# A nanobody interface on an AcrR family regulator from Leucobacter

A histidine near the end of a strongly acidic helical stretch was the most distinctive residue of this site on the target, an AcrR family transcriptional regulator from Leucobacter. The binder was a nanobody (VHH). All structures and all effects on binding were computed, and none was measured.

Target sequence: MTERRARRKPGENRARLVQAGLHEFGLYGYQGASTARIAARAEVPQPHVYTNFTGKPELFLACLDEALDRVHTRDTALLAAAELLIYQALATALDPDHGAVIRHRLADVLTPAHRDQIVLAAASRLARGELLGE

Starting nanobody: QVQLQESGGGLVQAGGSLRLSCAASGSITSIYSMGWYRQAPGKQRELVAHSSRSGVTIYADSVKGRFTISRDNAKNTVYLQMNSLKPEDTAVYYCNAFISAKGRGPRDYWGQGTQVTVSS

Structure prediction before any mutation:
């Protein structure tokens, strides 16, 4: 097997996977996203997902933490993806398997006013058909 | 209580290098992110570099390729390696961190700042 790309420094694949996951989870939601597509978007071999994360739930929570950091810092790069992921996380919070962790993470970081602003921004993008830069 | 302590500032000639350090201490549950801002006299504080828990980094356009942010999570410490310094990099550099302290959700903490002066 010939891999043309230079090997990355420790931690770079994790960061690339999280950035790709922001897009994929934001676009497709928790259930619609797959680790295979996230790996492809990150340009990371799929087995390396599992060297960085125990599975899709841990990857999703890492992406949620990244999204919360982005809306807090107000960095405009990936802000749309971060807001859309938070919107999708609210929908996923009704899932009994993941809901309590997600609700706790959201309440820890976001005031109700900020949460409502994020929801409105994400829903408005969806209503206009404005998807993440595909 | 959470405190951030910066070190490593100083006077350096243009083209030189400096490495800033910032250590977080106190009742820390988790650190979401750490980063560096700077403020020159008469200017607004601006983001220089930011590192999230997952290792995603953000740099101001003016420092890309010259500055490198890194973290030592075991020491709750963030570093800023500043190479090819220019007089326009002269500023007070502030450490910032988004930290959950015991019994609270995450909040911003700021260091007191360290002066970096780059002479021609």
């Amino acid at each position: 097997m010939t891999e043309r790309r230079a090997r990355r420094k420790p931690g770079e694949n994790r960061a690339r996977l999280v950035q790709a996951g922001l897009h994929e989870f934001g676009l497709y939601g928790y259930q619609g996203a797959s680790t295979a597509r996230i790996a492809a978007r990150a340009e990371v071999p799929q087995p390396h997902v599992y060297t960085n994360f125990t599975g899709k739930p841990e990857l999703f929570l890492a992406c949620l933490d990244e999204a919360l950091d982005r809306v807090h810092t107000r960095d405009t790069a990936l802000l749309a993806a971060a807001e859309l992921l938070i919107y999708q996380a609210l929908a996923t919070a009704l899932d009994p398997d993941h809901g309590a962790v997600i609700r706790h993470r959201l309440a820890d970081v976001l005031t109700p006013a900020h949460r409502d602003q994020i929801v409105l921004a994400a829903a408005s993008r969806l209503a206009r058909g404005e998807l993440l830069g595909e | 209580q959470v405190q951030l302590q910066e070190s490593g500032g100083g006077l350096v000639q243009a083209g030189g290098s400096l490495r800033l350090s910032c250590a977080a201490s106190g009742s820390i549950t988790s650190i979401y992110s750490m980063g560096w801002y700077r403020q020159a006299p008469g200017k607004q504080r601006e983001l220089v570099a930011h590192s999230s828990r997952s290792g995603v980094t953000i740099y101001a356009d003016s420092v890309k390729g010259r500055f490198t942010i890194s973290r030592d999570n075991a020491k709750n410490t963030v570093y800023l390696q500043m190479n090819s310094l220019k007089p326009e990099d002269t500023a007070v550099y502030y450490c910032n961190a988004f930290i959950s302290a015991k019994g609270r959700g995450p909040r911003d903490y700021w260091g007191q700042g360290t002066q970096v002066t780059v002479s021609s």

Residues were numbered sequentially along each chain, without an antibody numbering scheme. In the starting model the histidine, target H72, met F98 and D108 of the binder's CDR3. Binder S33 and H50 hydrogen-bonded to target D69, binder S52 did so to target E66, and binder R53 formed a salt bridge with target D65. Binder V56 rested against target A15, V18, Q19 and E66. Each design was made from, and compared with, the best one so far, termed the baseline.

## CDR2 and CDR3 against the target helices

Design 1 changed S to V at position 54 and F to S at position 98, and predicted binding dropped sharply. Binder S54 had touched target V18, while binder F98 had lain against target H72 and V109. The variant could not be placed reliably. Losing the aromatic ring was a plausible cause, although the mutations were not separated, and both were discarded.

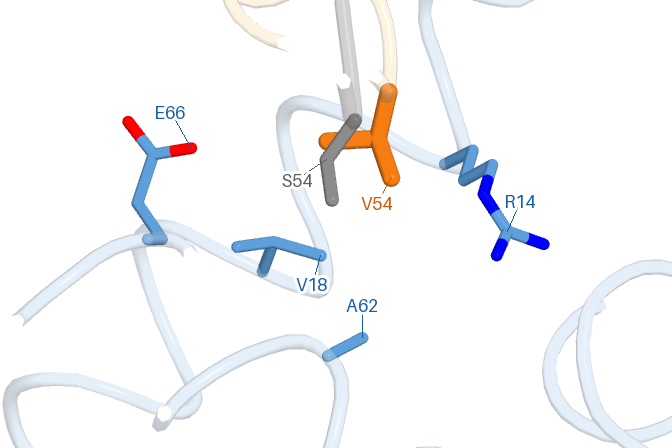
S to V at position 54, overlaid on the earlier pose near target V18, A62 and E66, with the old side chain gray, the new one orange and target residues blue. Each close-up shows one of several predicted models, with close polar atoms joined by dashes; a bond that most other predictions lack is treated as absent in the text.

Design 2, with I to R at position 58 and K to R at position 102, was predicted to be a stronger binder than the baseline. In CDR2, I58 had lain against target R70 and D75. Arginine kept those contacts and added salt bridges to target D69 and D75 and a hydrogen bond to target T73. Pairing with the carboxylates probably outweighed the nearby positive charge of R70. Binder residue 102, in CDR3, made no persistent contact in either form, which pointed to position 58 without proving its role. This design became the baseline.

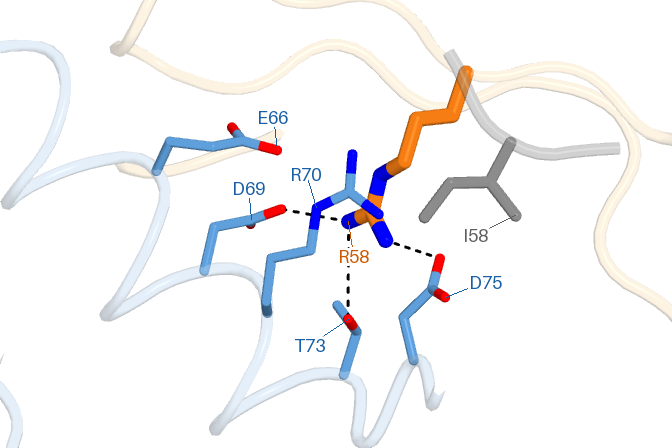
I to R at position 58, with target D69, R70, T73 and D75.

For design 3, T to I at position 57, the model indicated essentially unaltered binding. Neither side chain at this CDR2 position engaged the target consistently, which may explain the tolerance, although binder V56 regained a contact with target Q19 lost in design 2. The mutation was not kept.

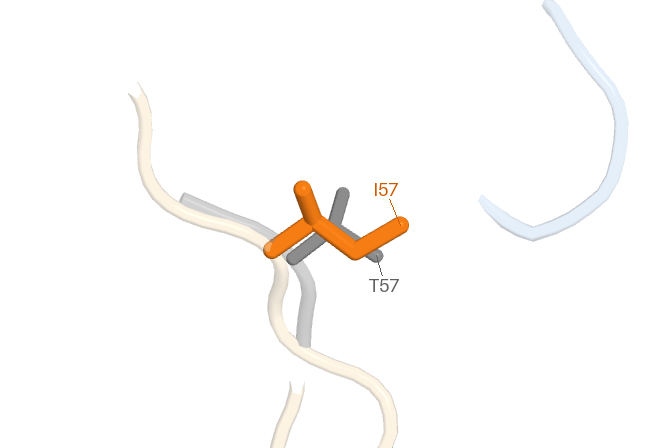
T to I at position 57, with no target residue near enough to be drawn.

Design 4 changed F to I at position 98 and P to R at position 106, both in CDR3, and computed binding fell steeply. Isoleucine still touched target H72. Proline had rested on target D108 and V109, whereas arginine kept V109 and hydrogen-bonded to target H72 and the backbone of target L68. Elsewhere, the salt bridge from binder R53 to target D65 disappeared. The new hydrogen bonds apparently did not repay the rearrangement, and the baseline stood.

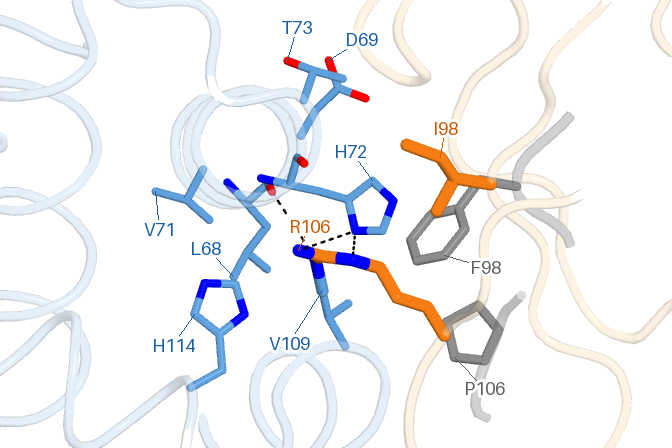
P to R at position 106 and F to I at position 98, with target L68, H72 and V109.

## Binder position 56 and its CDR2 neighbours

Design 5, V to D at position 56, was predicted to be a far weaker binder. Valine had sat against target A15, V18 and E66, and with aspartate the model found no dependable arrangement. A carboxylate here would probably lose hydration against the nonpolar residues while being repelled by E66. Valine was retained.

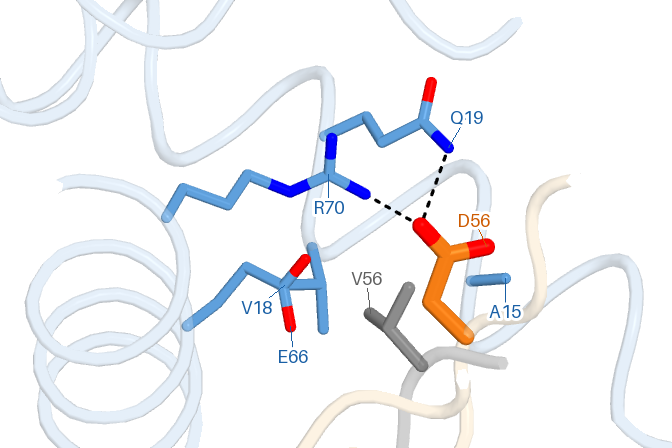
V to D at position 56, with target A15, V18, Q19 and E66.

For design 6, S to K at position 33 and V to A at position 56, the model indicated severely impaired binding. S33, in CDR1, had only grazed target D69, and the variant's placement was too uncertain to assign contacts. Lysine may have been too long for the space despite its complementary charge, or alanine too short to cover target A15 and V18. Neither was carried forward.

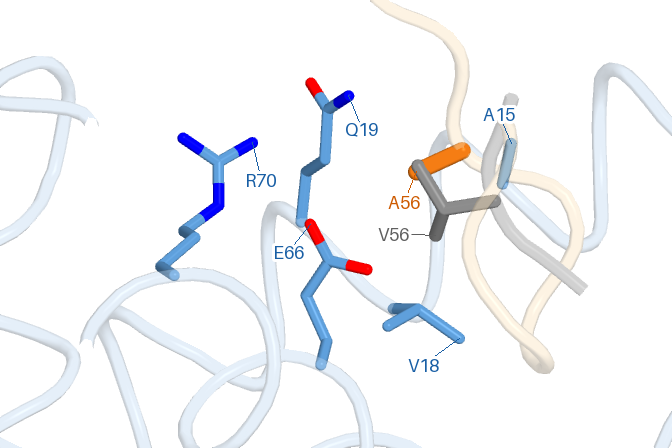
V to A at position 56, with target A15, V18, Q19 and E66.

Design 7 changed V to I at position 56 and P to A at position 106, and predicted binding rose. Isoleucine kept the contacts of valine and also reached target Q19, consistent with a slightly fuller fit. In CDR3, alanine formed a backbone-to-backbone hydrogen bond with target D108, perhaps because it has the amide hydrogen and flexibility that proline lacks. Binder F98 also regained contact with target V109. Either mutation could have supplied the gain, and both entered the baseline.

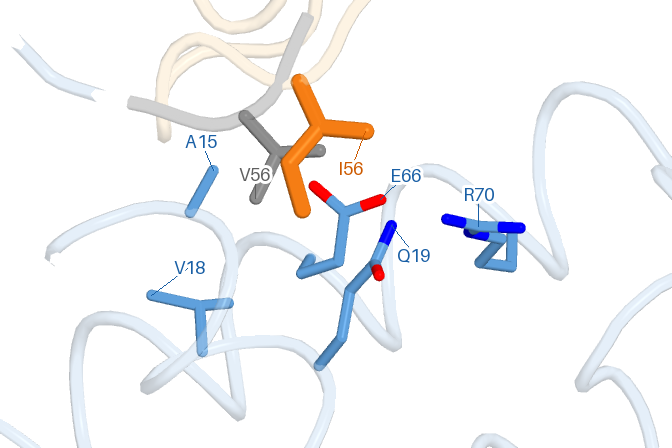
V to I at position 56, with target A15, V18, Q19 and E66.

Design 8, S to F at position 52, was modelled as a much weaker binder. The serine had hydrogen-bonded to target E66 and lain against target D69, and no trustworthy complex emerged without it. A bulky ring with no hydrogen-bond donor presumably suited neither the space nor these acidic neighbours. The mutation was rejected.

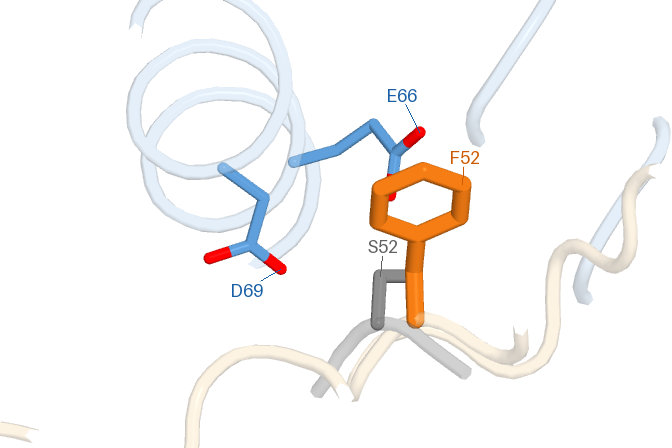
S to F at position 52, with target E66 and D69.

For design 9, R to P at position 58 and D to T at position 108, the model indicated greatly impaired binding. Binder T108 preserved the hydrogen bond to target H72, but P58 lost the salt bridge to target D75 and made no lasting contact in its place. That loss, possibly compounded by proline distorting the strand, was the likelier explanation. The baseline was unchanged.

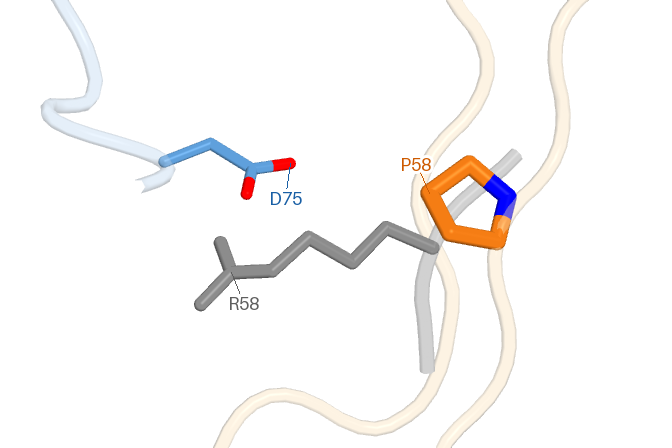
R to P at position 58, with target D75.

Design 10 changed I to W at position 56 and F to M at position 98, and predicted binding dropped heavily. Tryptophan touched target A15, Q19 and E66 but no longer V18, suggesting that it was too large to settle as isoleucine had. Methionine still met target H72 and V109, though without a flat ring to offer them. The cost could not be apportioned, and both were dropped.

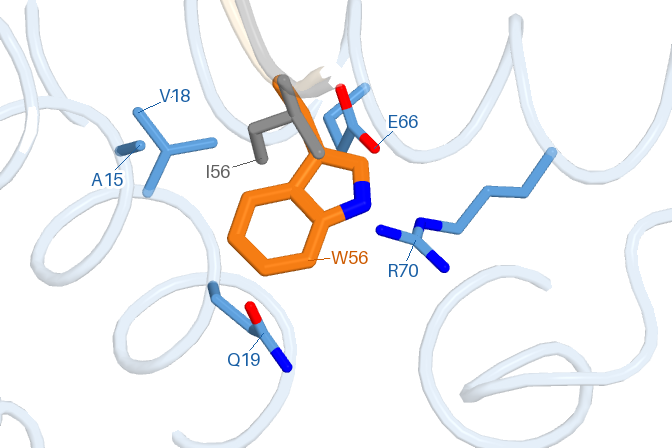
I to W at position 56, with target A15, V18, Q19 and E66.

## Polar contacts with the target's acidic residues

Design 11, with R to S at position 53 and D to S at position 108, was predicted to be about as effective a binder as the baseline. In CDR2, removing R53 sacrificed the salt bridge to target D65 but also withdrew a positive charge from beside target R105, and these effects may have cancelled. Binder S108 maintained the hydrogen bond to target H72. Neither mutation was adopted.

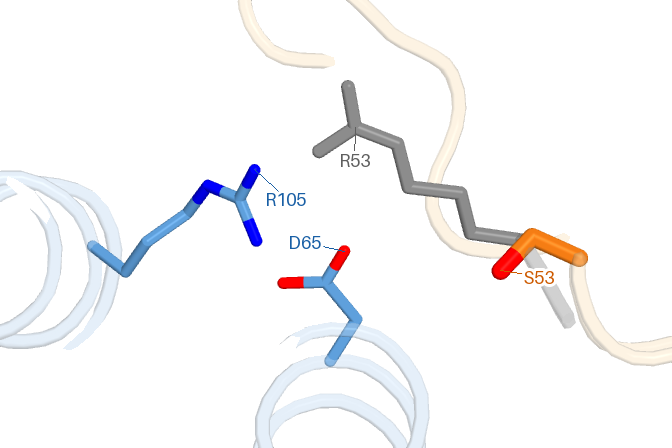
R to S at position 53, with target D65 and R105.

For design 12, H to G at position 50, the model indicated impaired binding. This CDR2 histidine had rested against target D69 and hydrogen-bonded to it. Glycine, lacking a side chain, could replace neither interaction and probably left the carboxylate less well satisfied. Histidine was retained.

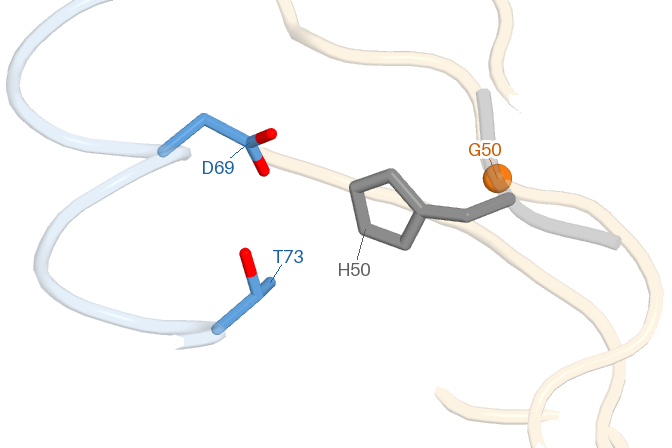
H to G at position 50, with target D69 and T73.

Design 13 changed F to P at position 98 and S to D at position 100, and computed binding fell far below the baseline. Proline kept contact with target H72 but lost V109. Binder S100 had hydrogen-bonded to target D108, which aspartate scarcely reached, as might be expected of like charges. The nanobody also shifted, losing the hydrogen bonds from its Y32 to target D108 and from its H50 to target D69. Repulsion and a distorted CDR3 may both have contributed, and the design was discarded.

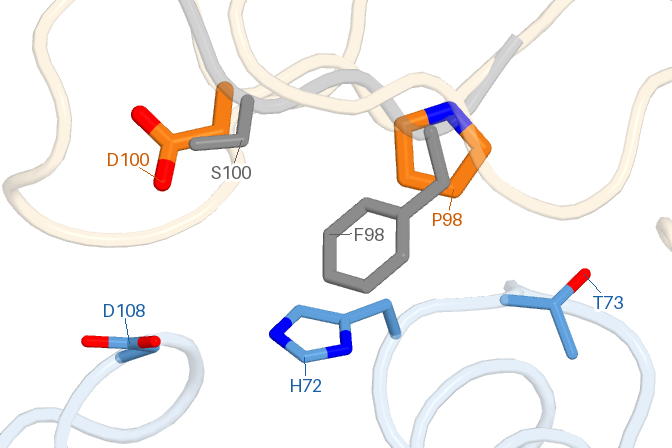
F to P at position 98 and S to D at position 100, with the old binder overlaid on the new pose near target H72, T73 and D108.

Design 14, with S to T at position 54 and S to I at position 100, was predicted to be a weaker binder. Threonine preserved a hydrogen bond to target E66 but lay against target A62 and E66 instead of V18. Isoleucine touched target D108 without hydrogen-bonding to it, and binder Y32 lost its bond to that residue too. Depriving the carboxylate of donors was a plausible cause, and both serines were retained.

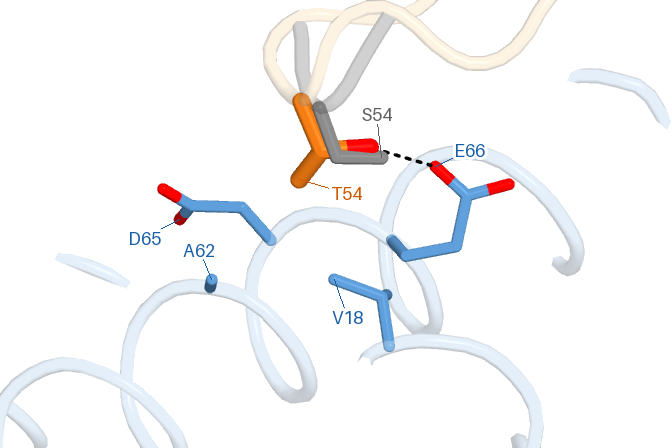
S to T at position 54, with target V18, A62, D65 and E66.

## CDR1 and the surface around target R105 and V109

For design 15, S to R at position 30, the model indicated improved binding. This CDR1 serine had made no persistent contact. The longer arginine formed a salt bridge with target D65 and lay along target R105, the attraction apparently outweighing the like charge. Binder Y32 gained contact with target D65, and binder S33 a hydrogen bond to target D69, although binder H50 and S52 sat less closely against D69. This design became the baseline.

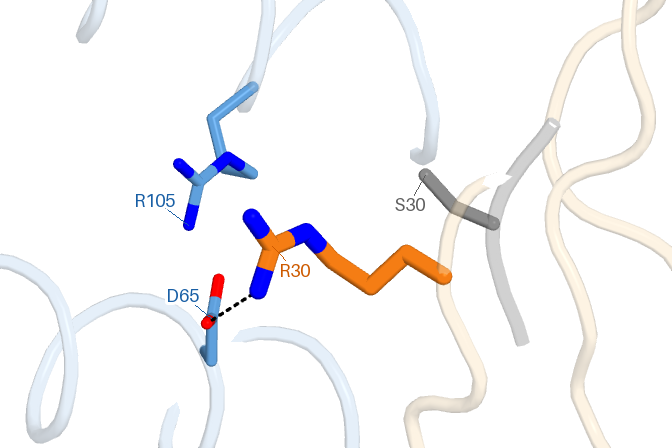
S to R at position 30, with target D65 and R105.

Design 16 changed F to W at position 98 and A to V at position 106, and predicted binding declined. Tryptophan added contacts with target L68 and D69 and a hydrogen bond to target H72. Valine kept the backbone-to-backbone bond with target D108 but lost a further backbone hydrogen bond to that residue. The contacts did not clearly explain the decline, and neither mutation was kept.

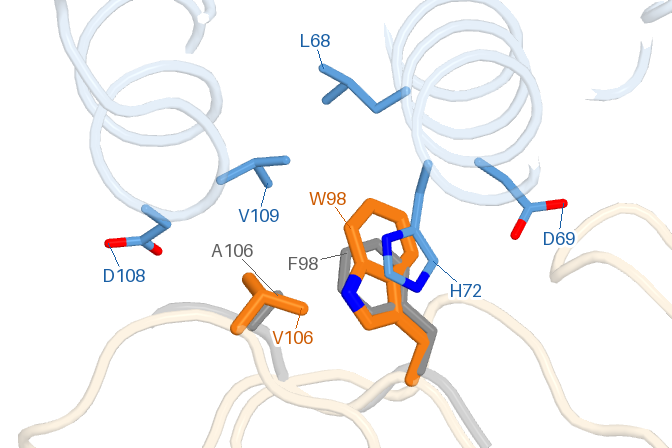
F to W at position 98 and A to V at position 106, with target L68, D69, H72, D108 and V109.

Design 17, with Y to R at position 32 and R to S at position 58, was modelled as a weaker binder. Binder Y32 had spanned target D65, R105 and V109 and hydrogen-bonded to target D108. Arginine kept only V109 and paired with target D69 instead, while binder S58 traded the salt bridge to target D75 for contact with target L78. The nanobody shifted and its R30 lost target D65 and R105, so the new salt bridge probably came at the expense of established ones. The baseline stood.

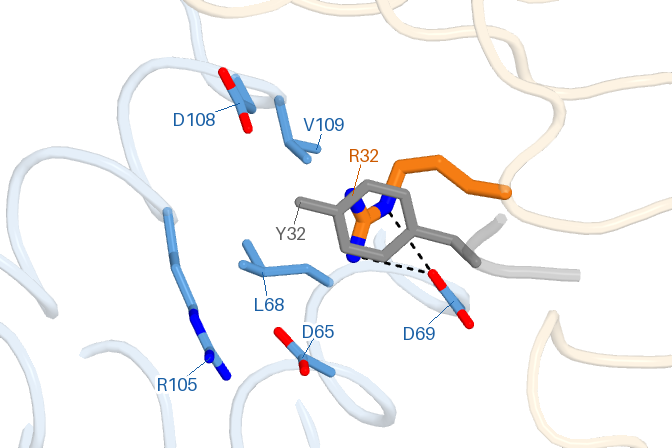
Y to R at position 32, with target D65, D69, R105, D108 and V109.

## The interface as a whole

Design 15 was the best overall and was predicted to bind far better than the starting nanobody. It carried S to R at position 30, V to I at position 56, I to R at position 58, K to R at position 102 and P to A at position 106.

Final nanobody: QVQLQESGGGLVQAGGSLRLSCAASGSITRIYSMGWYRQAPGKQRELVAHSSRSGITRYADSVKGRFTISRDNAKNTVYLQMNSLKPEDTAVYYCNAFISARGRGARDYWGQGTQVTVSS

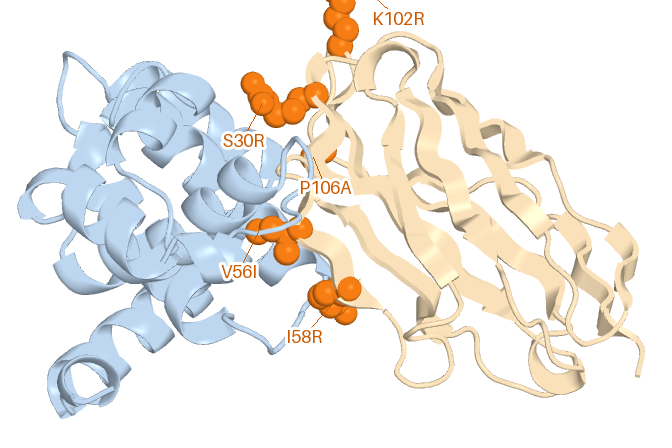
The final complex, with the target pale blue, the binder pale orange and the side chains that differ from the start shown as orange spheres.

The predictions favored a binder that met the target's acidic residues with well-placed positive charges and hydrogen-bond donors. Arginines at binder positions 30 and 58 reached target D65 and D75, respectively. Binder S33 and H50 served target D69, binder S52 served target E66, and binder Y32, S100 and the backbone of A106 served target D108. For nonpolar contact, they favored a medium-sized branched side chain at position 56, against target A15 and V18, and phenylalanine at position 98, against target H72 and V109, although F98 was never mutated alone. Binder positions 53, 57 and 108 appeared more tolerant.

The predictions disfavored an acidic residue at binder position 56, a bulky ring at 52 and removal of the side chain at 50. Paired mutations argued, less directly, against very small or very large residues at 56, aspartate or isoleucine at 100, residues larger than alanine at 106, and loss of the arginine at 58. Added positive charge was not sufficient in itself, since designs that placed it at position 32, 33 or 106 were all predicted to bind less well.